Side chains at the interface of a minibinder and an Acinetobacter protein

The starting design was a 63-residue minibinder that laid two helices against a DUF4303 domain-containing protein from Acinetobacter. All structures and outcomes here were computed rather than measured, so each effect on binding is a prediction.

Target sequence: MKVIELQLELKKRLLRACHQHLEFLKSDLSGKTLSSYTFLCCDGFRNIGIASCTTEKIEELKSKNNTPAYFRELDISEWDYFNTYYETFSSVDEFIDELYLVFYDGYLEDVNLDGFSTDELWGFISNFFELTFLEVFEKLEKLNFFNTFVFNNDVFKGIQLSDPDIHMKAAIERISVVLNNHSWHMKLLANRE

Starting binder: SKEELLQAIVEYYEEQSAQVYDELFDALDAGDDELADEKYEELLKLAEAQNKQIEAAIKAFDQ

In silico complex, binder last:
């Protein structure tokens, strides 16, 4: 198996999962719009679900800001939809488990991972997922996934973890600078300081 | 109203896209990459058409 074939399969499963997830989420919105839609995951990009938040809640959180360097609207623990309908991502999670078997104990035709240091292997894994997520968000954007009455303008996108380590923080920031407008990205960076 | 027209456009294109999404995921499940690419192109054309109608509606109400 080649790396690109694994990335294509992950992309396909993610696109299907996002489409299915939004169909379920729409039933809860009752005319409200979303201002955020992010992949919520654990370390190593495992156990993917969605963290998302309504425009109404984002504005409420903004009104509670009391420290210039902290933006409550990016505190995912306060978001409306924290990992709801995660079962729509079960096929994605199963494939990620298979990916890790390949990365640690398997065979790839186009790269020899056996010679990698721990840091080199993590760099490879992070790049694998980051490129795949960026492509998924790009395709969703081109298909007007985010440009509907379900979403407000200027939707916050990317990945989120509850307690990211230094490597995951860097991955979050690298994805955000590509996907988000300047205002959202600067708030994300400010919260990391 | 402007909001009613924009909502109607969005709903129309969501409706037009729904069958194409089903066909896309069926093609992906079958491993038919050529058909899947065709369905992606159909969805992109629908998205472009929607964007043009949204733009035209906004211009009509802003004049």
């Amino acid at each position: 198996m080649k790396v690109i074939e694994l990335q294509l399969e992950l992309k396909k499963r993610l696109l299907r999962a996002c489409h299915q997830h939004l169909e379920f989420l729409k039933s809860d919105l009752s005319g409200k719009t979303l201002s955020s839609y992010t992949f919520l995951c654990c370390d190593g990009f495992r156990n993917i679900g969605i963290a998302s938040c309504t425009t109404e809640k984002i504005e409420e959180l903004k009104s509670k800001n009391n420290t210039p360097a902290y933006f409550r609207e990016l505190d995912i623990s306060e978001w409306d939809y924290f990992n709801t309908y995660y079962e729509t991502f079960s096929s994605v999670d199963e494939f990620i488990d298979e990916l890790y078997l390949v990365f640690y104990d398997g065979y790839l035709e186009d790269v020899n991972l056996d010679g990698f240091s721990t840091d080199e292997l993590w760099g490879f894994i992070s790049n694998f997922f980051e490129l795949t997520f960026l492509e998924v968000f790009e395709k969703l954007e081109k298909l007007n996934f985010f440009n509907t009455f379900v979403f407000n303008n200027d939707v916050f996108k990317g990945i989120q973890l509850s307690d990211p380590d230094i490597h995951m923080k860097a991955a979050i920031e690298r994805i955000s600078v590509v996907l988000n407008n300047h205002s959202w990205h600067m708030k994300l960076l400010a919260n990391r300081e | 109203s402007k909001e009613e027209l924009l909502q109607a456009i969005v709903e129309y294109y969501e409706e037009q896209s729904a069958q194409v999404y089903d066909e896309l995921f069926d093609a992906l499940d079958a491993g038919d990459d050529e058909l899947a690419d065709e369905k992606y192109e159909e969805l992109l054309k629908l998205a472009e058409a929607q964007n043009k109608q949204i733009e035209a509606a906004i211009k009509a109400f802003d004049q």

Along the binder's first helix, Q7 and V10 rested on target F149, Y21 on target H19, F25 on target L15, R16 and H19, and L28 on target K12. Binder E14, D29 and D33 formed salt bridges with target K26, R16 and K12, respectively. On the second helix, Y40, L44 and A47 gathered around target L143, while Q50, N51 and the backbone of A47 hydrogen-bonded to target N144.

Round 1 made the mutation Q50->E. Judged against the start, the variant's predicted hold on the target was firmer. Glutamate kept the hydrogen bond to target N144 and also nestled against that loop residue, while binder V10 gained contact with target N147. A carboxylate may accept a hydrogen bond from asparagine more readily than a neutral amide does. This variant became the working design.

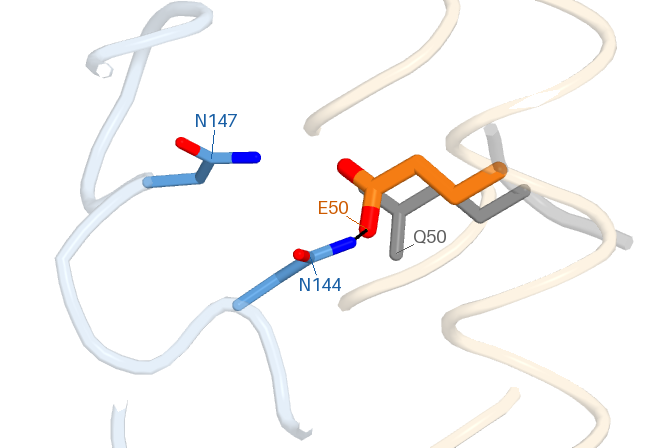
Q50->E beside target N144 and N147, with the old side chain gray, the new one orange and target residues blue. The close-ups each come from a single predicted structure, whose polar contacts are dashed; the text follows the consensus of the predictions, so the two can differ.

Round 2 tried Y40->Q/L43->M, and the modeling suggested far poorer binding. Binder Y40 had covered target K139 and L143, whereas L43 only grazed L143. The variant could not be placed reliably on the target. Losing the broad aromatic face was the likelier cause, though neither mutation was tested alone.

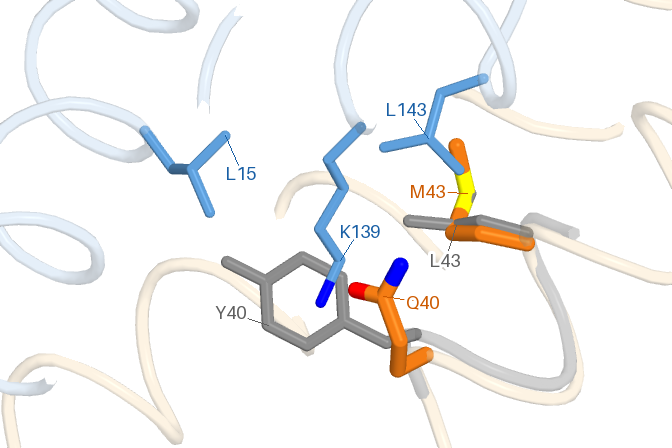
Y40->Q/L43->M, laid onto the earlier pose, with target L15, K139 and L143.

In round 3, after F25->Y/L28->G, predicted binding deteriorated sharply. Binder F25 had lain against target R16 and H19, and L28 against target K12, but now no dependable arrangement emerged. Tyrosine adds a hydroxyl that needs room and a partner, while glycine removes a side chain and tends to loosen a helix. Either could have been responsible.

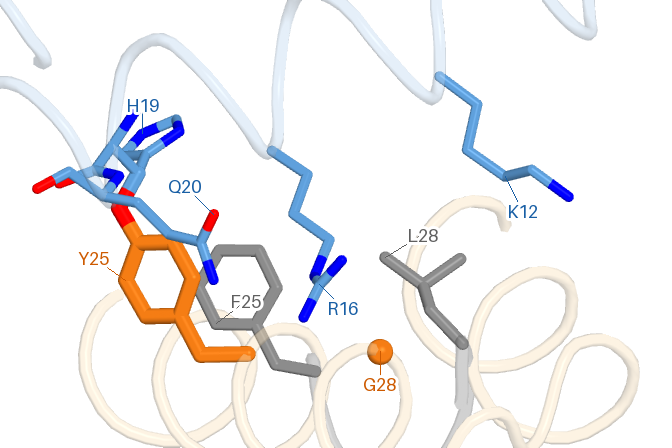
F25->Y/L28->G with target K12, R16, H19 and Q20.

Carrying L6->Q/L43->V in round 4, the binder was predicted to interact much more weakly than the working design. The two leucines had only brushed target F151 and L143, respectively, so the contacts did not explain why the variant lacked a clear placement. Perhaps the leucines supported the binder's own fold.

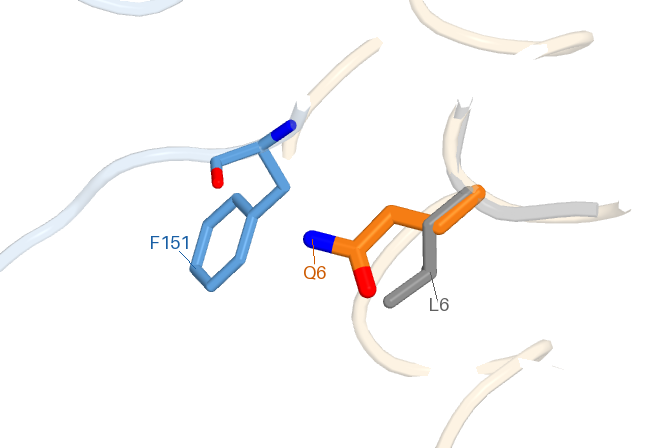
L6->Q, laid onto the earlier pose, near target F151.

Round 5 introduced D29->N/N51->M, and the modeled hold was far looser. Binder D29 had paired with target R16, and N51 had hydrogen-bonded to target N144. How the variant sat was uncertain, but asparagine lacks the charge for a salt bridge and methionine lacks the hydrogen-bonding amide, so either loss may have mattered.

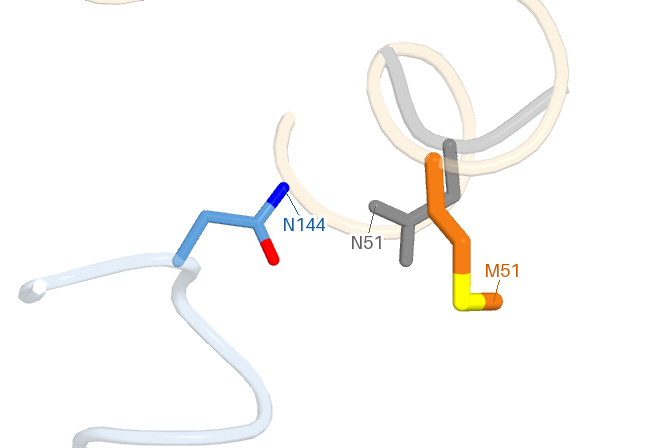
N51->M, superimposed on the earlier pose, beside target N144.

Round 6 tested F25->L alone, and the calculation pointed to much poorer binding. Without the ring that had met target R16 and H19, the binder found no convincing position. Since leucine is also hydrophobic, the site seemed to need more than a greasy group, probably a flat aromatic face suited to arginine and histidine.

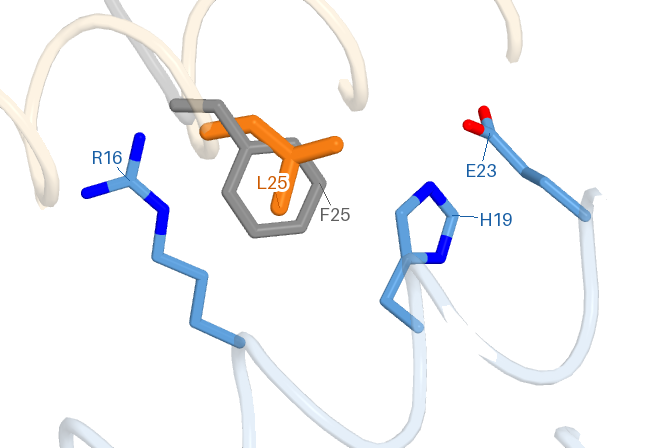
F25->L, laid onto the earlier pose, with target R16, H19 and E23.

After F25->W/L43->Q in round 7, expected binding fell steeply, and no trustworthy complex was obtained. Tryptophan is aromatic but may have been too bulky for the place beside target R16 and H19. The polar replacement of binder L43, at the edge of target L143, could also have done the damage.

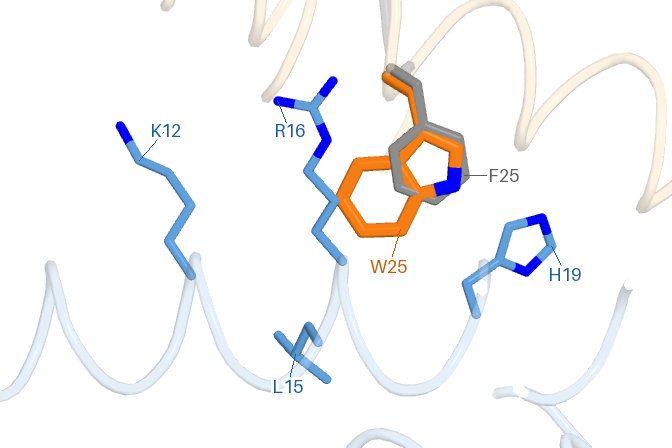
F25->W, overlaid on the earlier pose, with target K12, L15, R16 and H19.

With E50->R in round 8, the binder formed a far weaker predicted interaction than the working design. Arginine still touched target N144 but traded the hydrogen bond there for one to the backbone of target N147. Binder V10 also lost contact with target N147 and V150. The long, positive side chain apparently suited this loop less well than a hydrogen-bond acceptor.

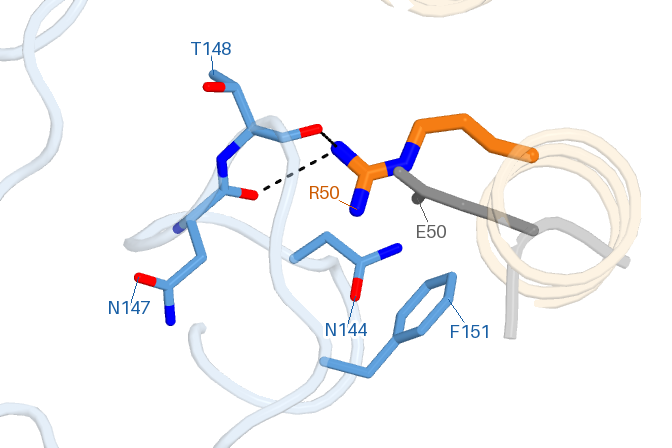
E50->R among target N144, N147, T148 and F151.

Round 9 combined F25->L/E50->Q, and the computed grip was much looser, with no reliable placement. The pair removed the ring from target R16 and H19 and undid the glutamate at target N144. Each substitution had already been the less favored choice on its own, and together they offered no rescue.

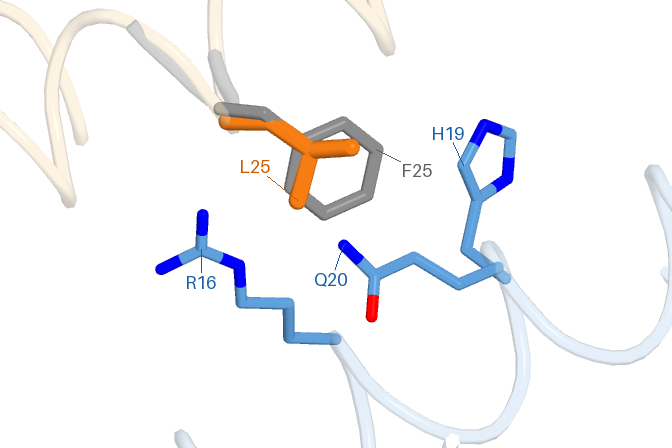
F25->L, laid onto the earlier pose, with target R16, H19 and Q20.

Round 10 made Y21->G, for which modeling indicated far poorer binding. The tyrosine had leaned on target H19, and without it the binder's position was unresolved. Both the missing ring and glycine's flexibility within a helix were plausible causes.

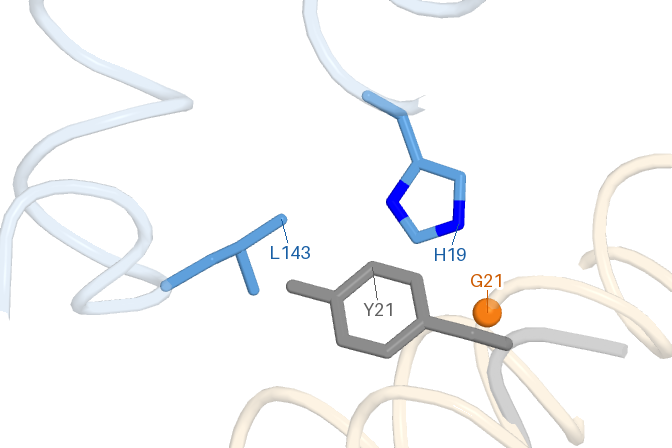
Y21->G near target H19 and L143.

In round 11, with Y21->H/E50->I, predicted binding worsened greatly, and the model settled on no clear arrangement. Histidine offered target H19 a smaller, more polar ring, while the isoleucine side chain could not hydrogen-bond to target N144. Their effects could not be separated.

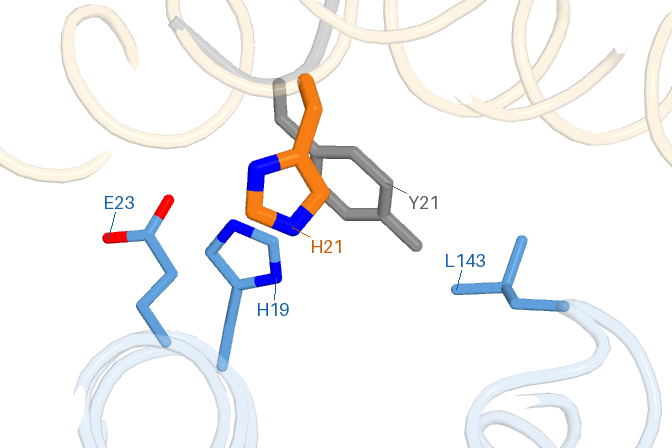
Y21->H, superimposed on the earlier pose, with target H19, E23 and L143.

Bearing V10->Q/A47->M in round 12, the binder was expected to interact far more weakly. Binder V10 had been tucked against target N147, F149, V150 and F151, and A47 had sat on target L143 with its backbone bonded to target N144. The variant's placement was unreliable. A polar group in a largely hydrophobic patch, or a long side chain where alanine had fitted closely, might explain the loss.

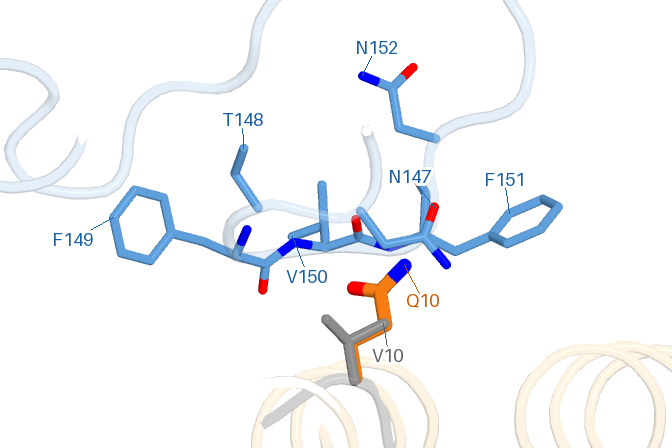
V10->Q, laid onto the earlier pose, against target N147 through N152.

Round 13 brought E11->K/L28->E, and against the working design the predicted hold was far firmer. Binder position 28 exchanged a packing contact with target K12 for a salt bridge to target R16, while position 11 had no persistent target contact before or after. Binder L6 and Q7 came to rest on target F149, although V10 left target V150 and I54 left target F151. The new charge pair was the most evident explanation, but an indirect contribution from the lysine could not be excluded. Both mutations joined Q50->E in the working design.

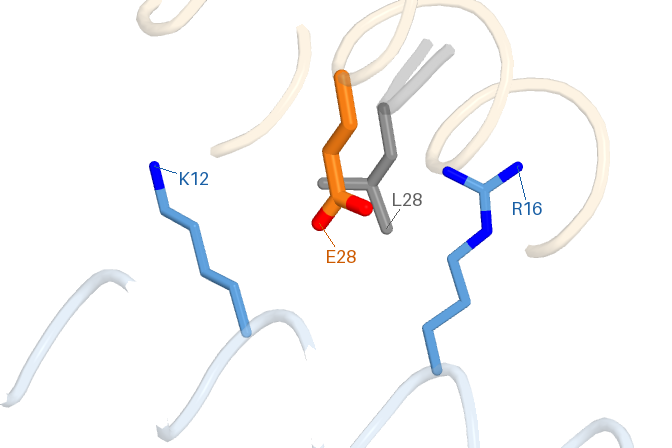
L28->E with target K12 and R16.

Round 14 tested V10->K, and the calculation suggested much poorer binding. Valine had pressed against target F149, whereas lysine only skimmed target N147. Like the earlier glutamine, it put a longer, polar group where a compact hydrophobic one seemed to belong, and this time the effect was isolated.

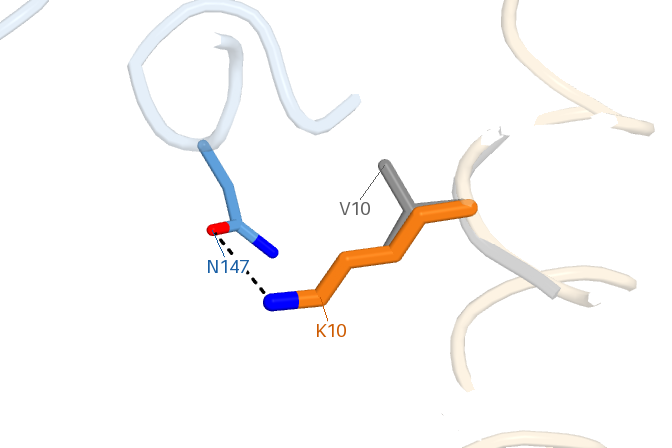
V10->K near target N147, with the old binder laid onto the new pose.

After Q7->R/Y21->F in round 15, predicted binding remained comparable. Phenylalanine kept the contact with target H19 and added target L143, suggesting that the tyrosine hydroxyl was dispensable. Arginine scarcely reached target F149, and binder L6 lost that contact, while E50 gained packing against target N144 and a hydrogen bond to target N147. Gains and losses may have canceled, and neither mutation was kept.

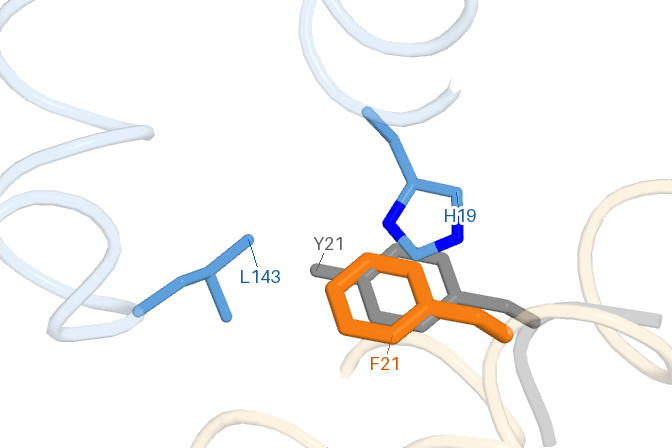
Y21->F beside target H19 and L143.

Carrying Y21->R/F25->L in round 16, the binder formed a much weaker modeled interaction than the working design. Binder R21 still met target H19 and made a salt bridge to target E23, but it lay close to the like charge of target K26. Binder L25 touched target R16 and Q20, giving up H19. The binder shifted, bringing A47 against target N144 and taking L6 and Q7 off target F149. The new salt bridge evidently did not make up for the other changes, which included the loss of both rings.

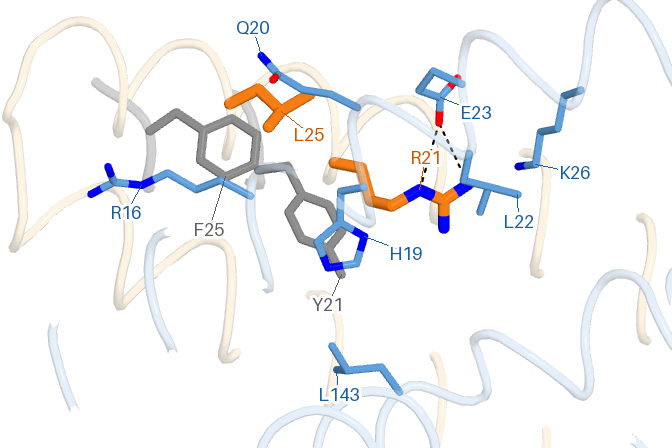
Y21->R/F25->L with target R16, H19, Q20, E23 and K26.

The best design overall came from round 13 and carried E11->K/L28->E/Q50->E. It was predicted to bind far better than the start, with a confidently modeled interface.

Final binder: SKEELLQAIVKYYEEQSAQVYDELFDAEDAGDDELADEKYEELLKLAEAENKQIEAAIKAFDQ

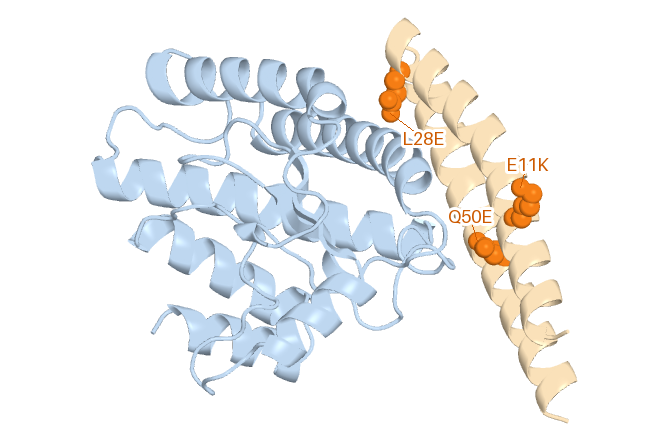
The whole final complex, with the target pale blue, the binder pale orange and the side chains that differ from the start as orange spheres.

Taken together, the predictions favored acidic binder residues facing the target's basic ones, with E14 at K26, E28 and D29 at R16, and D33 at K12. The evidence for E28 came jointly with binder K11. Around target H19 they favored aromatic rings, phenylalanine at binder position 25 and tyrosine, or probably phenylalanine, at 21. Target F149 was best served by compact, hydrophobic V10, supported by L6 and Q7. Binder Y40, L44 and the small A47 covered target L143, while E50 and N51 supplied hydrogen bonds to target N144.

The clearest things to avoid, according to the predictions, were lysine at binder position 10, glycine at 21, leucine at 25 and arginine at 50, each harmful alone. Binder L43 also deserved caution despite its slight contact, because every variant that replaced it fared far worse, although always with a second mutation present.